The starting design was a 125-residue nanobody set against acetolactate synthase from Massilia, possibly just one domain of the enzyme. Nothing was measured: every structure and outcome here came from computational prediction.

Target sequence: MNDPHLPLRFSVPKTATLDTLEAVLAIARRGGLHLAALELDSSAAHDTVFLKLRALEPDLLDLFMTRLHNVIEIIDICPLPEKVARMHVA

Starting nanobody: QVQLQESGGGLVQAGGSLRLSCAASGRTLGIISMGWFRQAPGKEREFVAAIGKYSGSTKYVDSVKGRFTISRDNSKNTVYLEMNSLKPEDTAVYYCGARLSLPGSPEEPSAYDYWGQGTQVTVSS

A model of the two together, with the target as the first chain:
Amino acid sequence: MNDPHLPLRFSVPKTATLDTLEAVLAIARRGGLHLAALELDSSAAHDTVFLKLRALEPDLLDLFMTRLHNVIEIIDICPLPEKVARMHVA
Amino acid sequence: QVQLQESGGGLVQAGGSLRLSCAASGRTLGIISMGWFRQAPGKEREFVAAIGKYSGSTKYVDSVKGRFTISRDNSKNTVYLEMNSLKPEDTAVYYCGARLSLPGSPEEPSAYDYWGQGTQVTVSS
Repeated sequence: MNDPHLPLRFSVPKTATLDTLEAVLAIARRGGLHLAALELDSSAAHDTVFLKLRALEPDLLDLFMTRLHNVIEIIDICPLPEKVARMHVA
Repeated sequence: QVQLQESGGGLVQAGGSLRLSCAASGRTLGIISMGWFRQAPGKEREFVAAIGKYSGSTKYVDSVKGRFTISRDNSKNTVYLEMNSLKPEDTAVYYCGARLSLPGSPEEPSAYDYWGQGTQVTVSS
């Protein structure tokens, strides 16, 4: 509860979903982050991944975001404010 | 290659307020945090405040807590320092820094990879 969290959303082509999730989770694990929530929505033309990470220090979350921008198949990345995360079913 | 440009400095009477801005340009996607430092003549550069680019986590030196507020607007790649209840000891050149890597703490000047040119803040009694 006191540890910093970062909710975010990203999109990926359906042909790359598993490989992309593996890469993203490996970045998080190697960065010392913990998974707080993960949801995949495959209802649209692209897959949408909702991801909430937890870390002991906020710097680790900020570094993760910079590394996430290097994952080649991700179409867009959006950090979510708290109220957008609530709307998306927590 | 990150360029930082400070603005908003000036002369103000004690008790007054100023708002500093720092606009980042270039390869800004790699920035993990940004910070404000200040340097008075004959003194070392002192940490003032820092903010995580995505996390929004803030840190302040004790002497400015409750008086200064750091914030950011990522759509403009800009951080702000709102300075209230200014005192003569706040007089300094204020520098904006950008940190792109770990390790290092946001309070440490050596952790910052890029610096702006500085903006003068002068608080008269």

Residues are numbered sequentially along each chain, rather than by an antibody convention. The nanobody sat on a helical stretch of the target running from Pro58 to His69. From CDR1, Leu29 lay against target His69, and Ile32 against Asp62 and Leu63. In CDR2, Tyr54 covered target Asp62, Met65 and His69, Tyr54 and Ser55 hydrogen-bonded to Asp62, and Ser57 rested on Pro58. From CDR3, Arg99 formed a salt bridge with target Asp59, while Leu102 leaned on Asp59 and Leu63. All swaps were in the nanobody, and each candidate was built from and compared with the incumbent, the best design up to that point.

## Candidate 1: positions 54 and 57

Tyr54Arg + Ser57Ile was predicted to be severely damaging. The model could no longer place the nanobody reliably, leaving no new contacts to inspect. A flexible, charged arginine may be a poor substitute for a ring lying across target Met65 and His69, although the branched isoleucine introduced by Pro58 could also have contributed.

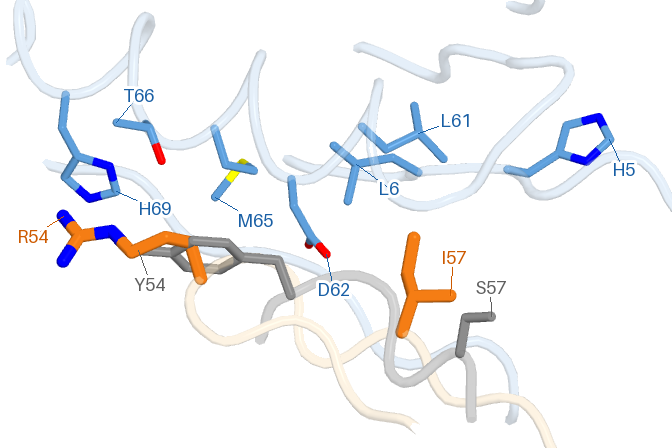
Tyr54Arg + Ser57Ile near target Asp62, Met65 and His69, with old side chains gray, new ones orange and target residues blue. Only one of the repeated predictions is pictured each time, with dashes for its possible hydrogen bonds; the text goes by what most predictions agree on, which may be fewer bonds.

## Candidate 2: positions 29 and 53

Leu29Ser + Lys53Asn gave a predicted gain and became the incumbent. Ser29 still lay against target His69, so that contact did not require leucine's bulk, and Asn53 only grazed Asp62, as the lysine had. These nearly unchanged contacts did not explain the gain or show which swap produced it.

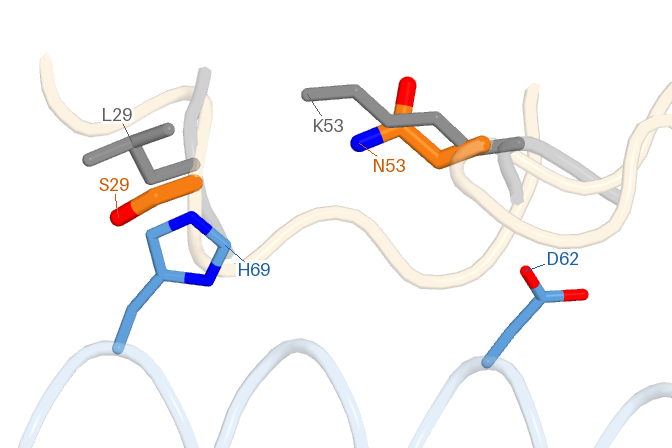
Leu29Ser + Lys53Asn beside target His69 and Asp62.

## Candidate 3: position 53

Asn53Val scored below the incumbent. Val53 gained a backbone hydrogen bond to target Asp62, but Ser29 lost its contact with His69. A β-branched residue may have shifted the loops, making one contact at the expense of another.

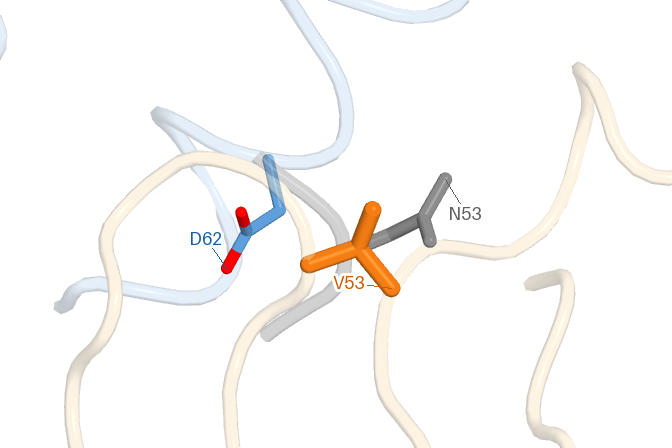
Asn53Val next to target Asp62.

## Candidate 4: position 57

With Ser57Tyr the modelled interface improved, and the swap was kept. Serine had reached only target Pro58, whereas tyrosine also lay against Pro4 and hydrogen-bonded to the backbone of His5. Aromatic rings pair well with prolines, and the longer reach toward the target's N-terminal segment probably helped.

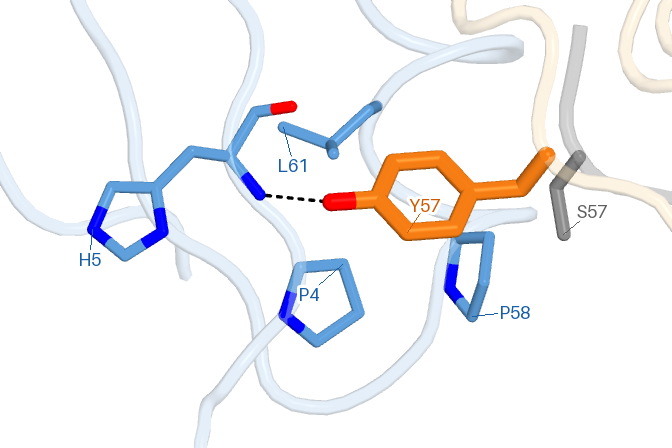
Ser57Tyr among target Pro4, His5, Pro58 and Leu61.

## Candidate 5: positions 31 and 54

Ile31Ser + Tyr54Phe brought a large predicted loss. No dependable binding arrangement emerged. In the incumbent, Ile31 merely brushed target Thr66, while Tyr54 spread over Met65, Thr66 and His69. Phenylalanine preserved the ring, so suspicion fell on the missing hydroxyl or on some role of Ile31 in shaping CDR1.

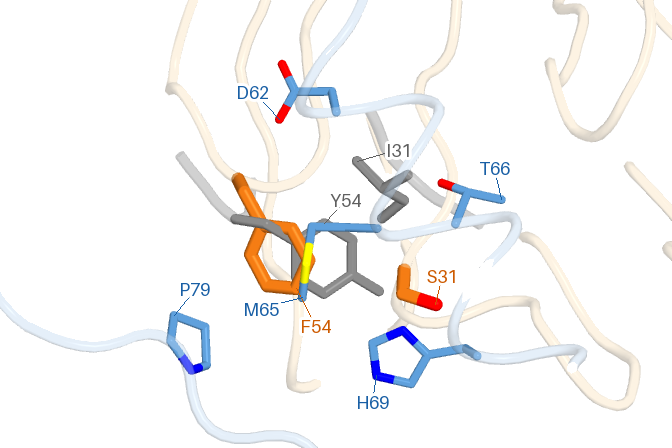
Ile31Ser + Tyr54Phe near target Met65, Thr66 and His69.

## Candidate 6: positions 31 and 54

Ile31Gly + Tyr54Phe scored far below the incumbent. Again the nanobody's placement was uncertain. This candidate and the previous one each removed the Tyr54 hydroxyl and the hydrophobic bulk of Ile31, so they could not distinguish between those causes.

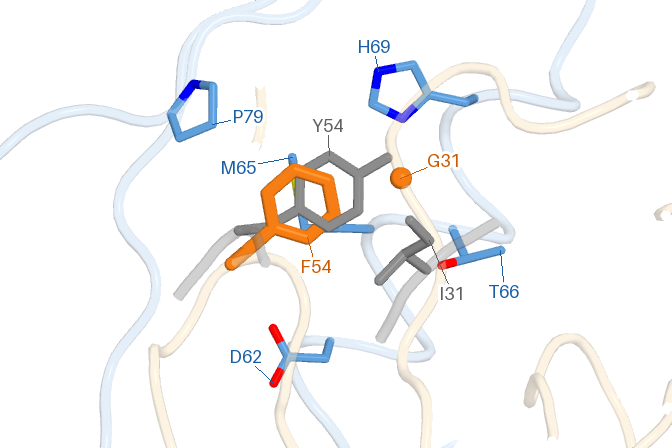
Ile31Gly + Tyr54Phe with target Asp62, Met65, Thr66 and His69.

## Candidate 7: positions 30 and 103

Gly30Gln + Pro103Arg was predicted to be advantageous, and both swaps were carried forward. Gly30 had skimmed target Thr66, and glutamine extended that light contact to Asn70, bringing an amide toward polar partners. Position 103 made no consistent target contact as either residue. Glutamine offered the more visible explanation, but an effect of replacing proline on CDR3 shape remained possible.

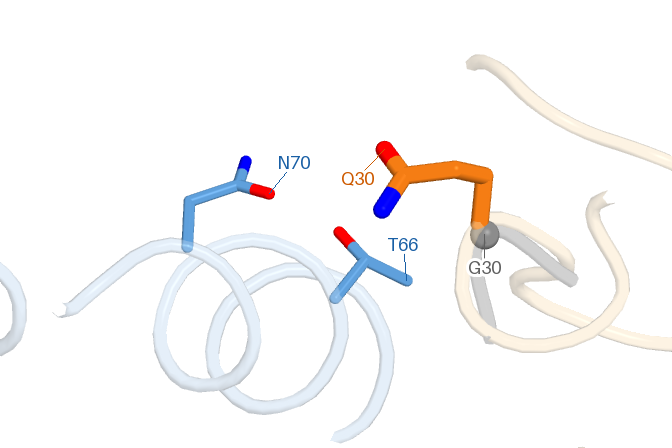
Gly30Gln facing target Thr66 and Asn70.

## Candidate 8: positions 102 and 108

The modelled interface deteriorated with Leu102Pro + Glu108Asp. Proline retained leucine's contacts with target Asp59 and Leu63, position 108 stayed clear of the target, and Ile32 picked up a contact with Asp59. The contacts gave no clear reason for the loss, though proline's constrained backbone might have suited CDR3 less well.

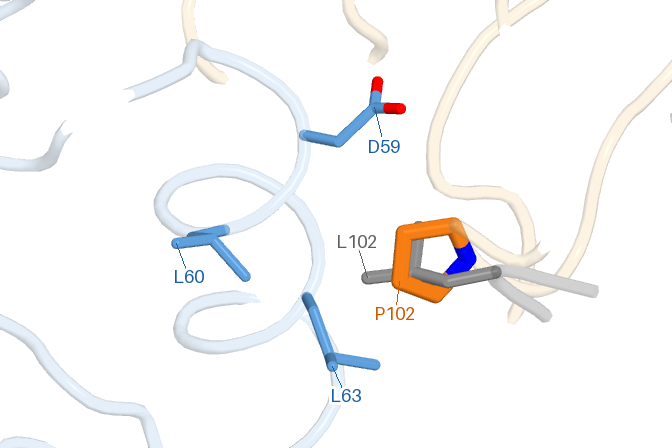
Leu102Pro beside target Asp59, Leu60 and Leu63.

## Candidate 9: positions 34 and 102

Met34Tyr + Leu102Pro was predicted to be tolerated, scoring about level with the incumbent, which stayed in place. Pro102 again met target Asp59 and Leu63, and neither residue at 34 engaged the target consistently. Either proline cost little, or Tyr34 offset its cost from within the nanobody.

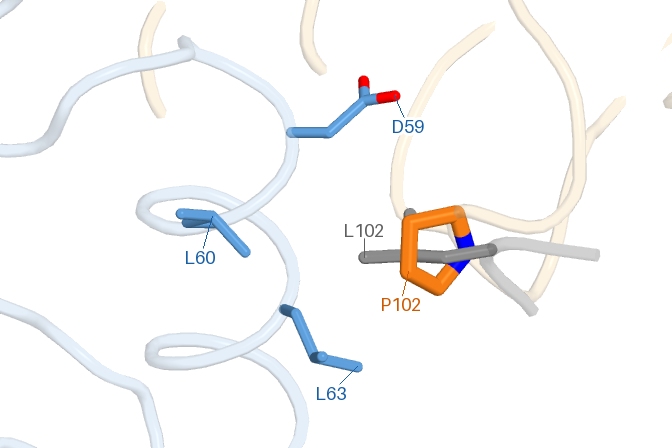
Leu102Pro with target Asp59, Leu60 and Leu63.

## Candidate 10: positions 100 and 102

The Leu100Arg + Leu102Pro candidate was predicted to bind more weakly. Leu100 had made no regular target contact, and arginine only brushed the nonpolar Leu63, forming no salt bridge. Pro102 kept the usual partners and Ile32 gained target Asp59, but Ser29 came away from His69. That suggested a small shift in seating, attributable to neither swap alone.

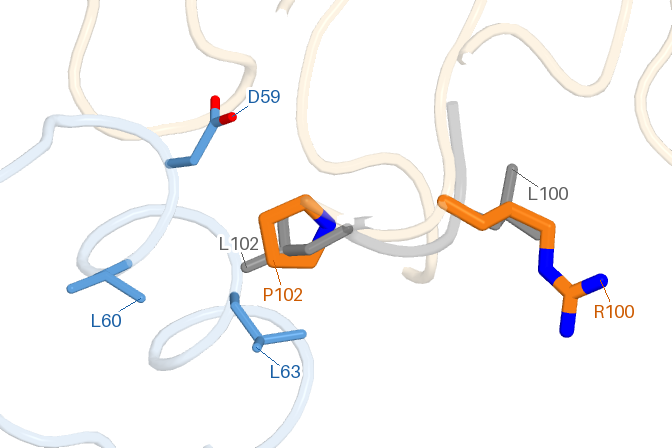
Leu100Arg + Leu102Pro near target Asp59, Leu60 and Leu63.

## Candidate 11: positions 29 and 32

Ser29Gly + Ile32Val produced a predicted loss. Valine preserved isoleucine's contacts with target Asp62 and Leu63, but where serine had rested on His69, glycine made only glancing contact with it and Thr66. Removing that side chain, and perhaps loosening CDR1, seemed the likelier cause.

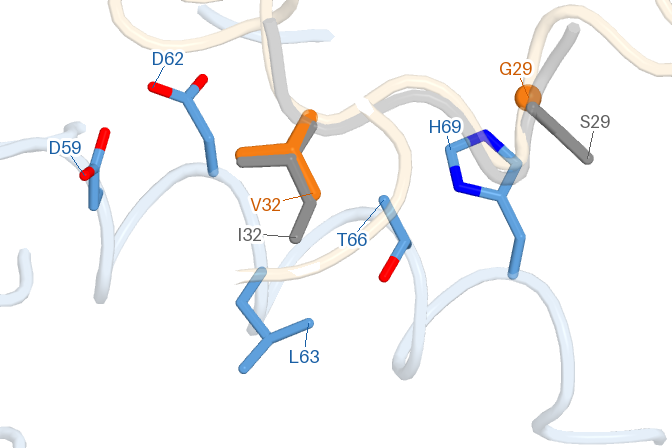
Ser29Gly + Ile32Val along target Asp62, Leu63, Thr66 and His69.

## Candidate 12: positions 32 and 102

Ile32Val + Leu102Val left the modelled interface about as good as before and was not adopted. Val32 still met target Asp62 and Leu63, and Val102 met Asp59 and Leu63. Smaller aliphatic groups apparently sufficed around Leu63, which strengthened the suspicion against Gly29 in the previous candidate.

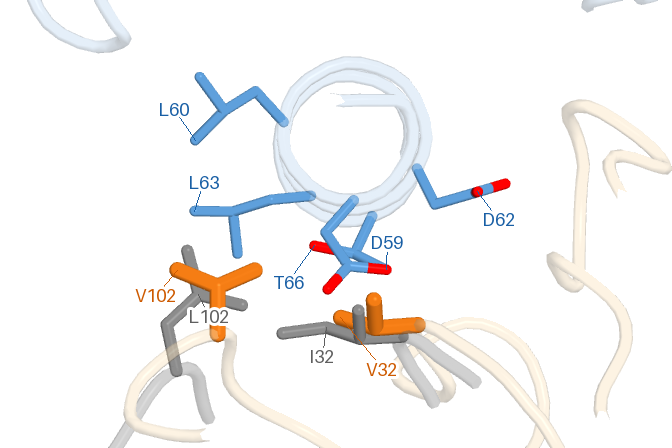
Ile32Val + Leu102Val around target Asp59, Asp62 and Leu63.

## Candidate 13: positions 34 and 55

Met34Tyr + Ser55Thr scored above the incumbent and replaced it. Threonine kept serine's backbone and side-chain hydrogen bonding to target Asp62 and added contacts with Pro58 and Leu61, as might be expected from its extra methyl group. Tyr34 remained off the interface, though an indirect contribution could not be excluded.

The neighbours adjusted too. Gln30 now hydrogen-bonded to target Asn70 and the Thr66 backbone, and Tyr54 settled against Asp62. Asn53 lost a backbone hydrogen bond it had acquired to Asp62, while Tyr57 left Pro4 and His5 and, in the new incumbent, hydrogen-bonded to Asp59.

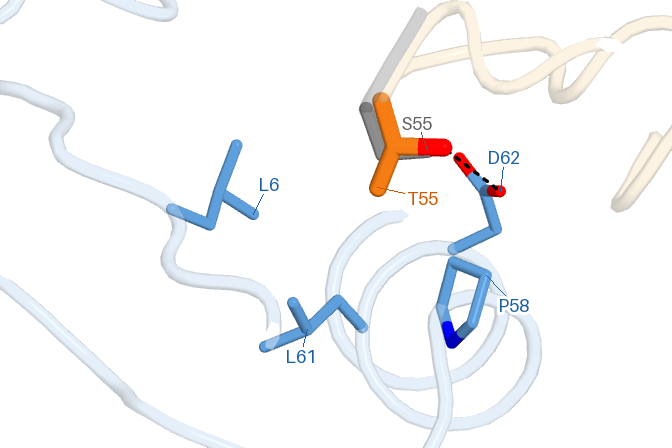
Ser55Thr among target Pro58, Leu61 and Asp62.

## Candidate 14: positions 29 and 54

With Ser29Thr + Tyr54Leu the modelled interface deteriorated sharply. Thr29 maintained the contact with target His69. Tyr54 had spanned Asp62, Met65, Thr66 and His69 and hydrogen-bonded to the histidine. Leucine kept the backbone bond to Asp62 but lay against Leu6, Met65 and Pro79, abandoning Thr66 and His69. Those hydrophobic contacts apparently could not replace a ring with a polar tip, although the swap was not tested alone.

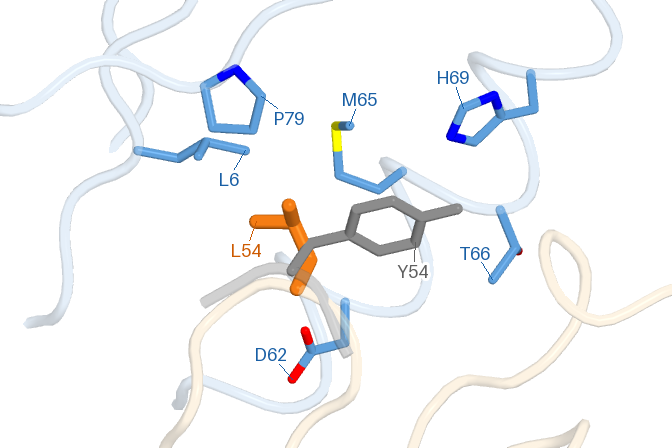
Ser29Thr + Tyr54Leu, shown at position 54 with target Leu6, Met65, Thr66, His69 and Pro79.

## Candidate 15: positions 55 and 57

A large predicted loss followed Thr55His + Tyr57Arg. The model found no convincing way to seat the nanobody. Histidine may have been too bulky for the spot threonine occupied between target Pro58, Leu61 and Asp62, but the candidate also gave up the ring that had lain on Pro58 and Asp59.

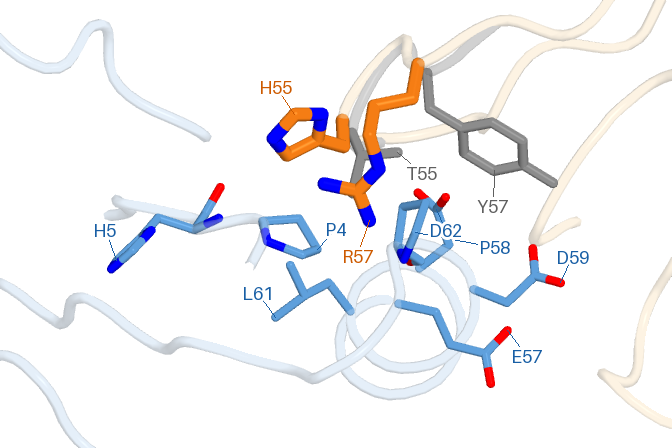
Thr55His + Tyr57Arg, laid onto the earlier design's pose, near target Pro58, Asp59, Leu61 and Asp62.

## Candidate 16: position 32

Ile32Asp was predicted to be highly damaging. The resulting complex was too uncertain to read contacts from. Isoleucine had lain against target Asp62 and Leu63, so aspartate would have put a negative charge beside another carboxylate and a hydrophobic side chain. Repulsion and the cost of burying charge were plausible causes, consistent with valine's earlier acceptance.

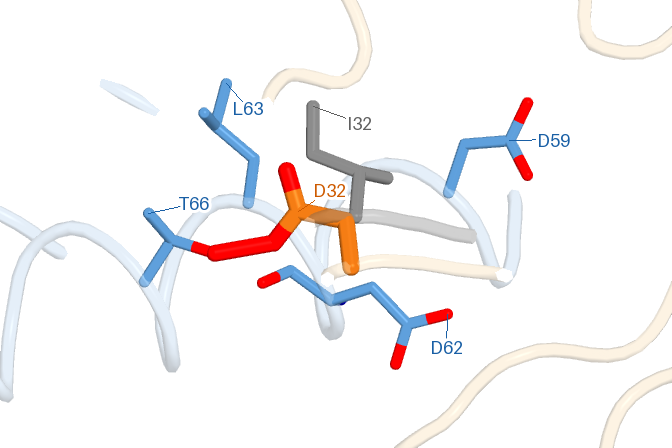
Ile32Asp facing target Asp59, Asp62, Leu63 and Thr66.

## Candidate 17: positions 29 and 57

Ser29Asp + Tyr57Ala was predicted to be tolerated, with no clear change, and the incumbent stood. Asp29 stayed against target His69, while Ala57 kept Pro58 but lost tyrosine's contact and hydrogen bond with Asp59. Elsewhere, Arg27 gained a hydrogen bond to target Asn70, and Tyr54 slipped off Thr66. Gains and losses may have cancelled, or the ring at 57 may have mattered less by this stage.

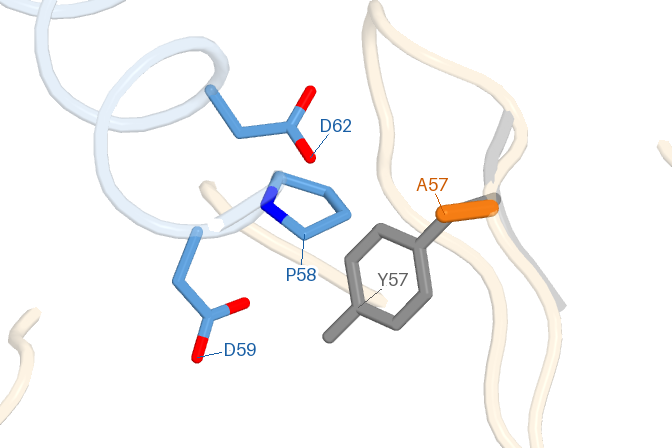
Tyr57Ala beside target Pro58, Asp59 and Asp62.

## Candidate 18: position 57

With Tyr57Arg alone, the nanobody was predicted to bind much more weakly. Despite its charge, arginine formed no salt bridge with target Asp59 and lay against Pro4 and Pro58 instead. Gln30 also lost its hydrogen bond to the Thr66 backbone. Since the alanine candidate had fared acceptably without the Asp59 bond, the likelier problem was a long, charged side chain among prolines. This swap could also have accounted for much of the loss in candidate 15.

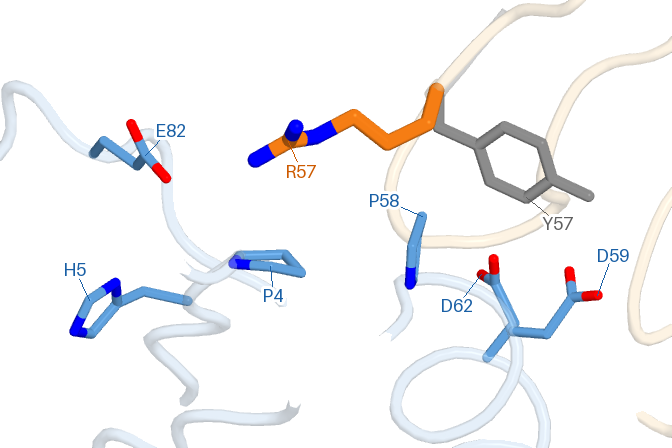
Tyr57Arg near target Pro4, His5, Pro58 and Asp59.

## The final design and the target's preferences

The best design was candidate 13, carrying Leu29Ser + Gly30Gln + Met34Tyr + Lys53Asn + Ser55Thr + Ser57Tyr + Pro103Arg. It scored far above the start, and its interface was predicted with confidence.

Final nanobody: QVQLQESGGGLVQAGGSLRLSCAASGRTSQIISYGWFRQAPGKEREFVAAIGNYTGYTKYVDSVKGRFTISRDNSKNTVYLEMNSLKPEDTAVYYCGARLSLRGSPEEPSAYDYWGQGTQVTVSS

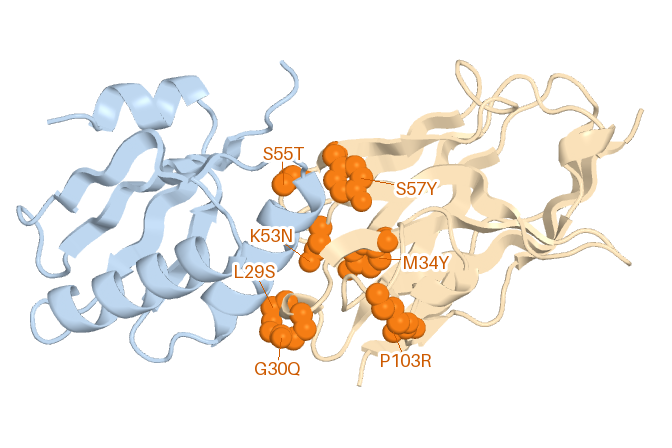
The final complex, with the target pale blue, the nanobody pale orange and side chains that differ from the start as orange spheres.

The predictions favored a binder that followed the target helix from Pro58 to Asn70, with CDR2 hydrogen-bonded to Asp62. At the centre they favored binder Tyr54, lying across target Met65, Thr66 and His69; every candidate replacing it fared far worse, though each carried another swap. Beside it, Thr55 offered a hydroxyl for target Asp62 and a little nonpolar bulk for Pro58 and Leu61. At 57, tyrosine outscored serine, although alanine was later tolerated alongside Asp29.

Around target Leu63, the predictions favored aliphatic residues at binder positions 32 and 102, with valine acceptable in place of isoleucine and leucine. Binder Arg99 supplied a salt bridge to target Asp59 but was never varied. At the other end, a small polar side chain at 29 suited target His69, and Gln30 reached Thr66 and Asn70.

The clearest things to avoid, each predicted from a single swap, were aspartate at 32, arginine at 57 and, less severely, valine at 53. Paired swaps also argued for caution with glycine at 29, shrinking Ile31, histidine at 55 and proline at 102. Despite the aspartates at this site, the predictions favored well-fitted hydrogen bonds and nonpolar contacts over adding positive charge at the interface.